Interviewer: The target is a Rieske domain-containing protein from Flavobacteriales, possibly just one domain of it: MKFVKFTNLFLLLFLFACEGDNINNNNPFLPNFSFQVTINTSFPLYSPLQFPGNAVIVNEVNAGILGLVVFNSGSGIFAYDLACPNQTLSSCSTMTLQGIEVKCPCDEATYNLFTGLPSDPQLRYPLRRYRVEVAGATIRIFN

The starting binder is a nanobody, numbered sequentially along its chain: EVQLVESGGGVVQPGGSLRLSCVASRIIVKLYIMAWYRQTPGNQRDWLATIYIDGGTNYADSVKGRFTVSRDNAKNTVYLQMNSLRPEDTALYYCRDIWYNYWGQGTLVTVSS

The two are predicted to dock like this:
């Protein structure tokens, strides 16, 4: 049956189309390495993540470059690195949580946790965003 | 390839001092961001101090004023000078290279009363 071979070509196109859409990780200021951290929202430190609009800091050993902010957007759990994304890393480069934003002490830039985008549209790079898997009270954050 | 080896841990009385060393191989420490962490019996590793490429430093509030991170580029070594040690400083101490995310195996510090 010669028409079966055309089906295999369409499968190859789908595999190619699903390849590496990772535009948030192309940042020359930030290292890119694999990590995994698991947190549990039953623990009092992380229980605010049960409610939309809340963010928590994760400073565990496998928590990215300079730590994580984890945010319940109401539509999902988002995880971002606390490393300032728009300049060479230095002693000012750990961002601070301020409500639904994080602020970089190096340049005073703020980034919205709903979008990961800087409030100043001239800044080139958004927050480094990580993958999140939620299973009940368990949240797995990884790169 | 990169290896980080901590040393200088031991038993010390409260109020005492120790200097930890982290000797690096296959990287040049002055070209990388290096940090110190510790792990207490509760199995969480806590960040303590970072030294940046430009020589700038940051410290956790719990150790600020007592601990000093520095480096000796000729010896390819990062140091943690720990003063005014307290029993709660008892932990396994690690150095870390931030860019490649390499860790040492740790050196044990015990502060006994």
């Amino acid at each position: 049956m010669k028409f079966v071979k055309f089906t295999n070509l369409f499968l190859l196109l789908f595999l190619f189309a699903c390849e590496g859409d990772n535009i948030n990780n192309n940042n020359p200021f930030l290292p890119n390495f694999s990590f995994q951290v698991t947190i549990n929202t039953s623990f009092p430190l992380y229980s605010p993540l049960q409610f939309p609009g809340n963010a928590v800091i994760v400073n565990e050993v496998n928590a990215g470059i300079l730590g994580l902010v984890v945010f319940n957007s109401g539509s999902g759990i988002f995880a971002y690195d606390l490393a300032c994304p728009n300049q060479t890393l230095s002693s000012c480069s750990t961002m601070t949580l301020q409500g639904i934003e994080v602020k970089c002490p190096c340049d005073e830039a703020t980034y919205n946790l709903f979008t990961g985008l800087p409030s100043d549209p001239q800044l080139r790079y958004p927050l480094r965003r990580y993958r999140v898997e939620v299973a009940g009270a368990t949240i797995r954050i990884f790169n | 390839e990169v290896q980080l080896v901590e040393s200088g841990g031991g038993v010390v009385q409260p109020g005492g001092s120790l200097r930890l060393s982290c000797v690096a191989s296959r990287i040049i420490v002055k070209l990388y961001i290096m940090a110190w962490y510790r792990q207490t019996p509760g199995n969480q590793r806590d960040w303590l101090a970072t030294i940046y490429i430009d020589g700038g430093t940051n410290y956790a509030d719990s150790v600020k004023g007592r601990f000093t991170v520095s480096r000796d580029n000729a010896k390819n070594t990062v140091y943690l000078q720990m003063n005014s040690l307290r029993p709660e400083d008892t932990a396994l101490y690690y150095c870390r290279d931030i860019w490649y995310n390499y860790w040492g195996q740790g050196t044990l510090v015990t502060v006994s009363s």

Where do they meet?

Designer: On target loops comprising P28 to P31, F33, S34, V61, N62, G64 to L66, and L89 to S91. All structures and binding effects here come from a model, with nothing measured in an assay.

In the binder's CDR3, W99 lies against target F29, L30 and P31, and N101 against F33. CDR1's I33 meets L89. In CDR2, Y52 rests on S90 and S91, while N58 touches S91 and hydrogen-bonds to its backbone. Framework residues R45 and W103 contact V61. Each trial is compared with the baseline, the best design so far.

Interviewer: The first trial is I98L, in CDR3. Would you call the result a stronger or weaker binder?

Designer: Stronger, by prediction, so it becomes the baseline. Binder I98 only grazes target P31, F33 and I65, whereas leucine settles against I65. Both are hydrophobic and equal in size, but leucine branches farther from the backbone, which probably suits the approach to I65.

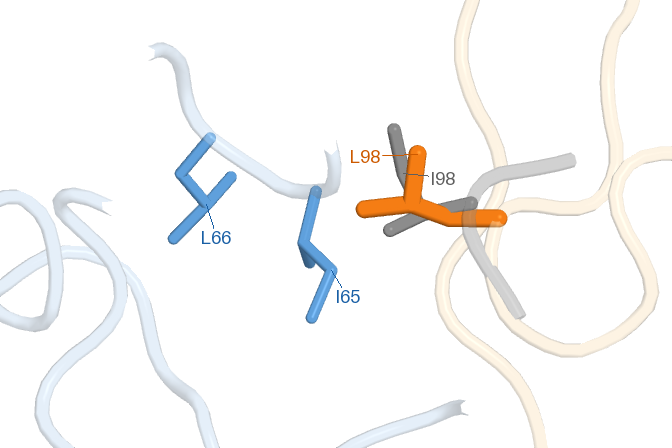
I98L beside target I65 and L66, with the old side chain gray, the new one orange and target residues blue. Only one of the repeated predictions is pictured each time, with dashes for its possible hydrogen bonds; the text follows the consensus of the predictions, so the two can differ.

Interviewer: Does Y52K, in CDR2, improve binding over the baseline?

Designer: No, predicted binding declines sharply. Tyrosine lies against target S90 and S91, but with lysine the model finds no reliable binding arrangement. A flexible, charged chain may be a poor replacement for a flat ring there.

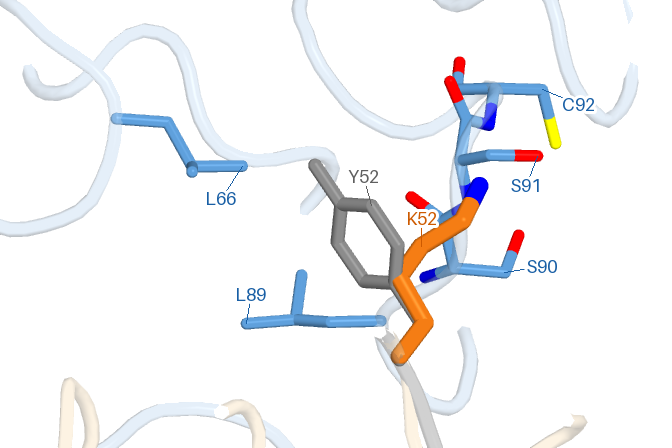
Y52K, laid onto the earlier design's pose, with target L66 and L89 to C92.

Interviewer: Does Y52V sacrifice binding strength?

Designer: Yes, a great deal in the prediction, and the binder again cannot be placed with confidence. Valine is hydrophobic but short, so it probably cannot cover the target serines as tyrosine does. Lysine's charge is therefore unlikely to be the whole explanation.

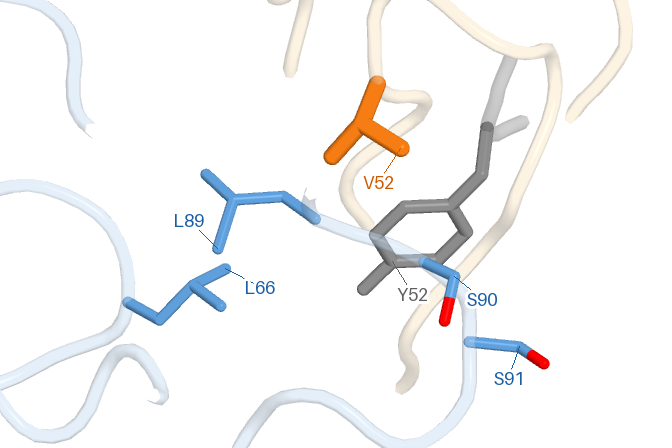
Y52V with target L66, L89, S90 and S91.

Interviewer: Suppose I'm considering ordering W99Y, in CDR3. Does it bind better or worse than the baseline?

Designer: Far worse, as modelled. Tryptophan spreads across target F29, L30 and P31, while the tyrosine variant has no dependable pose. That hydrophobic stretch seems to need the broad double ring, beyond simple aromatic character.

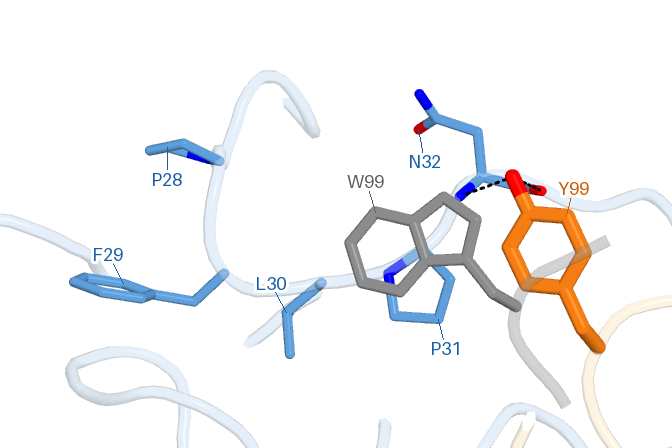
W99Y with target P28 through N32.

Interviewer: With L98Y, is the binder stronger or weaker?

Designer: It is predicted to be much weaker. Leucine fits against target I65, and tyrosine leaves the complex uncertain. Given that isoleucine is also accommodated, I infer that the spot suits a moderate aliphatic side chain better than a long, rigid ring.

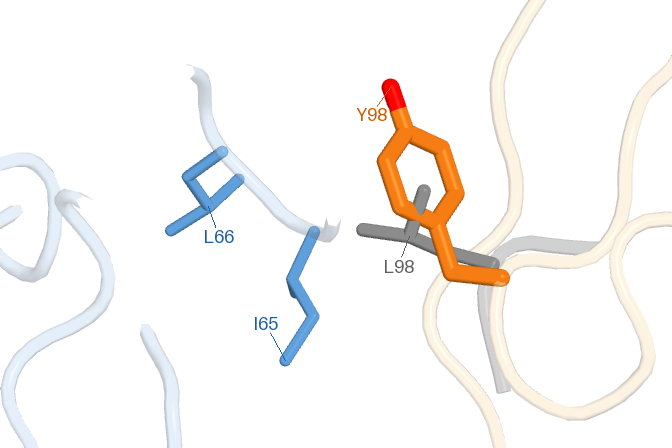
L98Y with target I65 and L66.

Interviewer: Is binding improved by R96K, in CDR3?

Designer: No, computed binding declines. Arginine only brushes target F33 and G64, while lysine keeps the positive charge and forms a hydrogen bond to N62. The contacts don't explain the drop, but they show that a new hydrogen bond need not mean a better design.

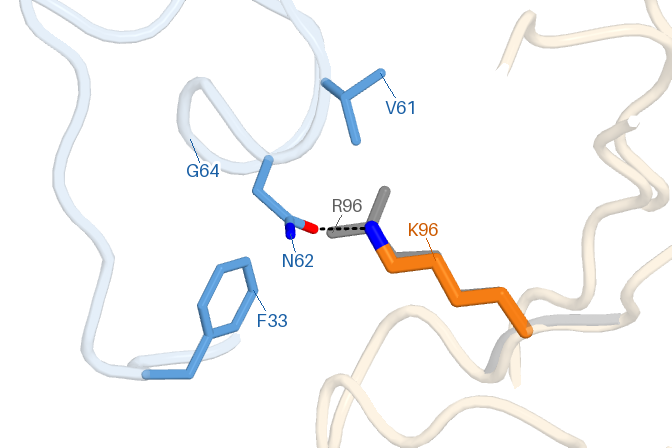
R96K with target F33, V61, N62 and G64.

Interviewer: Does Y52S cost any strength?

Designer: Yes, the expected loss is large. Tyrosine's contact with target S90 and S91 gives way to an unresolved pose. Serine offers a hydroxyl without the ring or its reach. Taken with lysine and valine, this suggests that the aromatic surface matters.

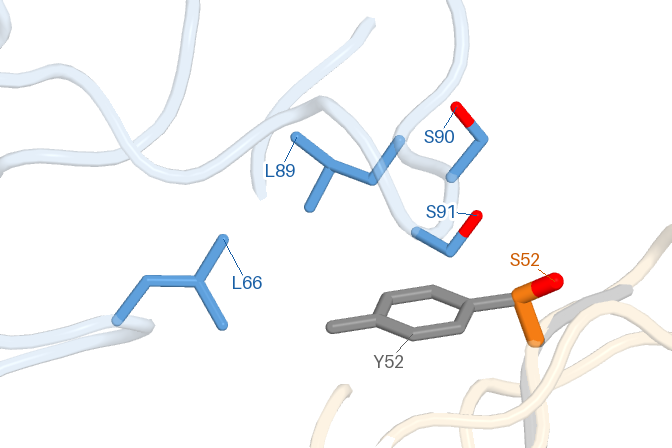
Y52S, laid onto the earlier design's pose, with target L66, L89, S90 and S91.

Interviewer: If I order W99S, should I expect better or worse binding?

Designer: Much worse, the prediction says, with no trustworthy placement on the target. Small, polar serine has little to offer F29, L30 and P31. As with tyrosine, the likely problem is losing tryptophan's wide nonpolar face.

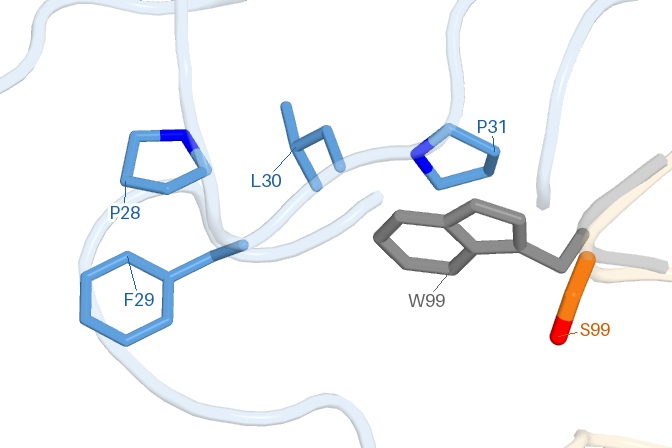
W99S, laid onto the earlier design's pose, with target P28 through P31.

Interviewer: Would N58L, in CDR2, make a stronger or weaker binder?

Designer: A weaker one, in the model. Asparagine sits against target S91 and hydrogen-bonds to its backbone, whereas leucine hardly reaches that residue. Leucine is similar in size but has no side-chain donor or acceptor, so the missing bond plausibly accounts for the loss.

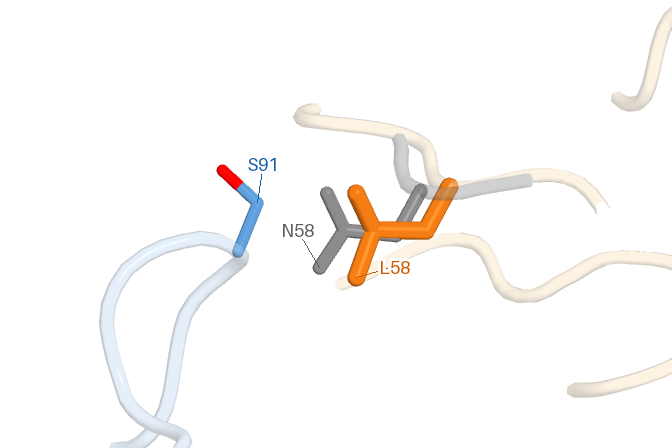
N58L with target S91.

Interviewer: Next door, does T57I improve on the baseline?

Designer: Yes, predicted binding improves, and it joins I98L in the baseline. Threonine and isoleucine both make only glancing contact with target S91. The difference appears at binder Y52, which now also leans on target L89. Isoleucine keeps threonine's branching while replacing the hydroxyl with hydrocarbon, and it may help indirectly by adjusting how CDR2 sits.

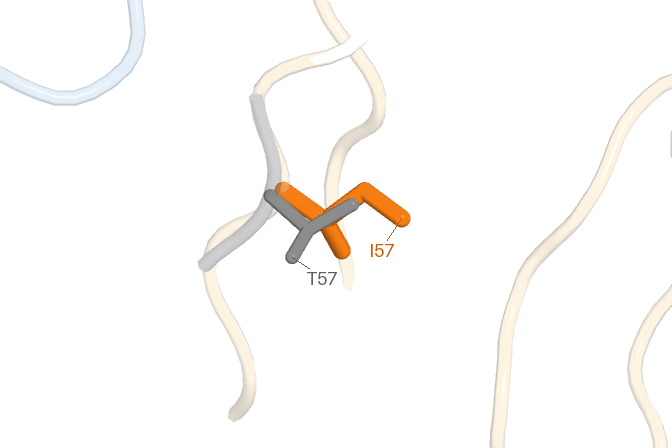
T57I, with no target residue close enough to be drawn.

Interviewer: Is strength sacrificed with N101G, in CDR3?

Designer: Yes, computed strength falls steeply. Asparagine rests against target F33, which glycine scarcely touches. Binder L98 also loses its contact with I65, and W99 its contact with F29. Glycine removes the side chain and frees the backbone, so it may loosen the whole loop.

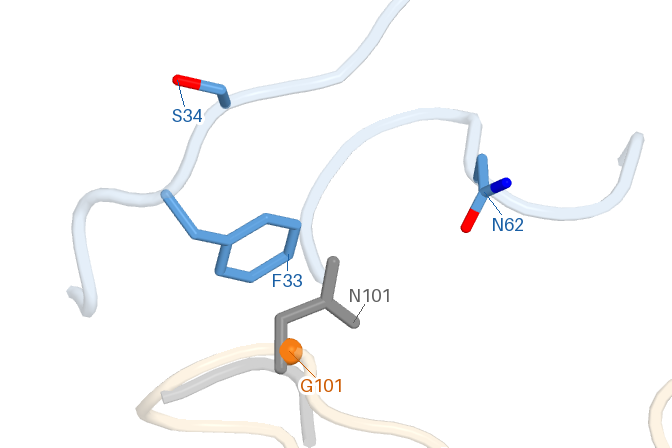
N101G with target F33, S34 and N62.

Interviewer: Say I'm weighing an order for D54K, in CDR2. Better or worse?

Designer: Predicted binding is far worse. Aspartate merely skims target S90, yet the lysine variant has no convincing pose. So faint a contact doesn't explain it. Reversing the charge or disturbing the CDR2 turn could be responsible, but both are guesses.

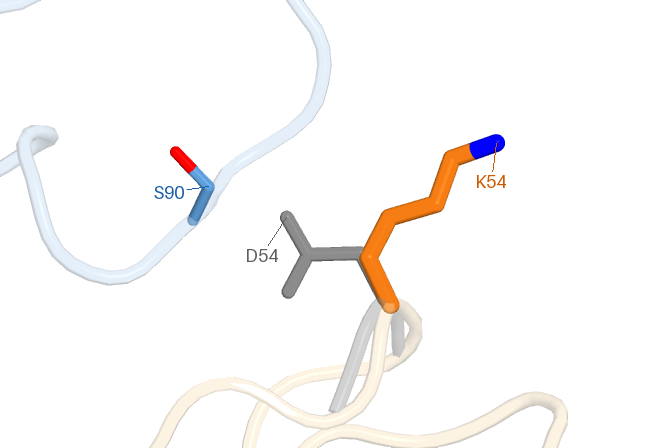
D54K, laid onto the earlier design's pose, with target S90.

Interviewer: And I53A, also in CDR2: stronger or weaker?

Designer: Much stronger by prediction, so it is carried into the baseline. Neither isoleucine nor alanine has a lasting contact with the target. Elsewhere, binder R45 even loses its contact with target V61, and L98 its contact with I65, so the contacts don't account for the gain. Perhaps a smaller side chain lets the loop holding Y52 settle more comfortably.

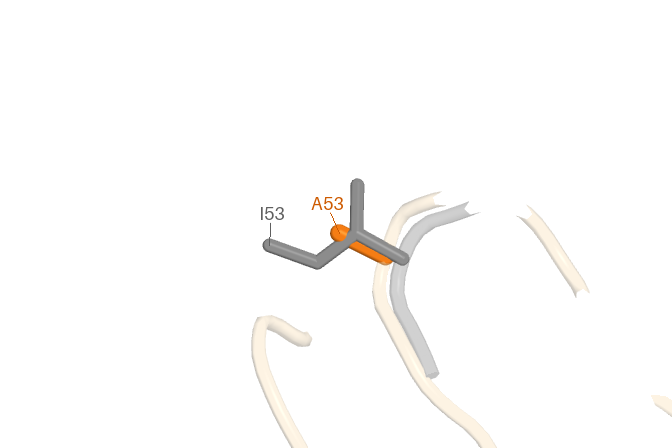
I53A, with no target residue close enough to be drawn.

Interviewer: Does I33M, in CDR1, bring an improvement?

Designer: No, modelled binding is on a par, and the baseline keeps isoleucine. Binder I33 contacts target L89, and the longer methionine reaches L66 as well. Either hydrophobic side chain appears to suit these leucines, with the added contact perhaps offset by the cost of ordering a more flexible chain.

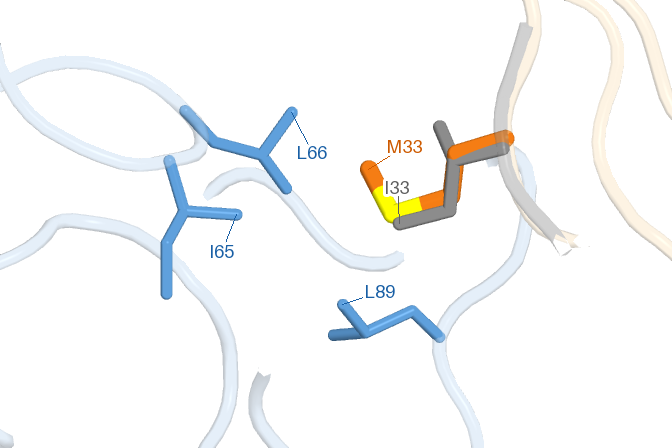
I33M with target I65, L66 and L89.

Interviewer: Does R96F give up binding strength?

Designer: Yes, it is predicted to bind more weakly. In this baseline, arginine lightly touches target F33, N62 and G64, while phenylalanine retains only a faint contact with N62. Since lysine also falls short, charge alone seems insufficient. Arginine's length and flat guanidinium group may matter, though such light contacts leave that uncertain.

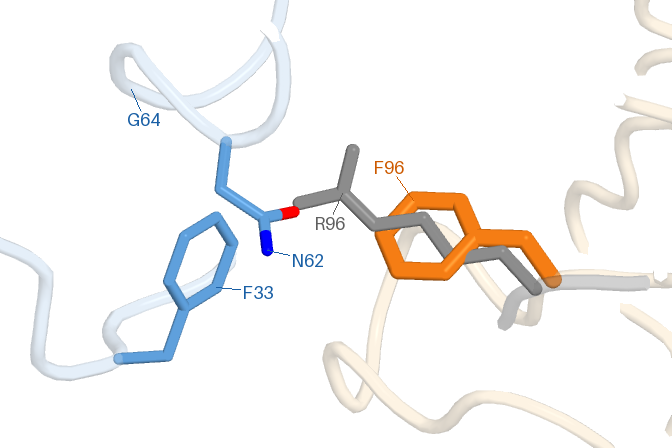
R96F with target F33, N62 and G64.

Interviewer: Which design comes out best overall?

Designer: The one carrying I98L, T57I and I53A. It has a confidently modelled interface and is predicted to bind far better than the starting nanobody. Its sequence is: EVQLVESGGGVVQPGGSLRLSCVASRIIVKLYIMAWYRQTPGNQRDWLATIYADGGINYADSVKGRFTVSRDNAKNTVYLQMNSLRPEDTALYYCRDLWYNYWGQGTLVTVSS

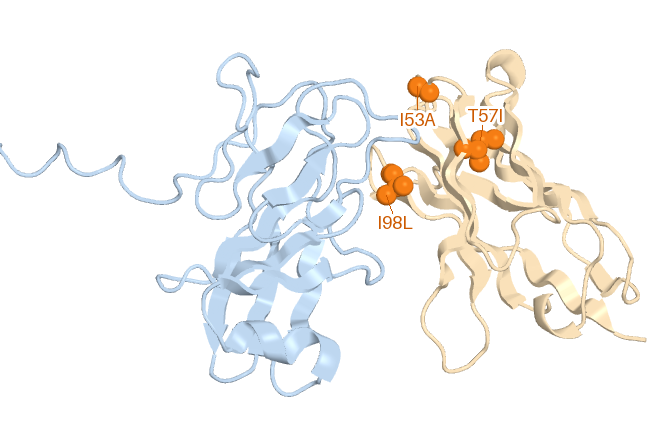
The final complex, with the target pale blue, the binder pale orange and the side chains that differ from the start as orange spheres.

Interviewer: What does this target want from a binder?

Designer: The predictions favor large aromatics at two binder positions: W99 across target F29, L30 and P31, and Y52 against L89, S90 and S91. They favor N58 for its hydrogen bond to the S91 backbone, and N101 against F33. Position 33 accepts isoleucine or methionine beside target L89. Framework W103 stays against V61, although no substitution tests its importance.

Around those contacts, the model prefers alanine at 53, isoleucine at 57 and leucine at 98, even though L98's contact with I65 does not persist in the final design. It also favors keeping D54 and R96, however little they touch the target.

The substitutions to avoid, on these predictions, are smaller or nonaromatic replacements for Y52 and W99, tyrosine at 98, glycine at 101, leucine at 58, lysine at 54, and lysine or phenylalanine at 96.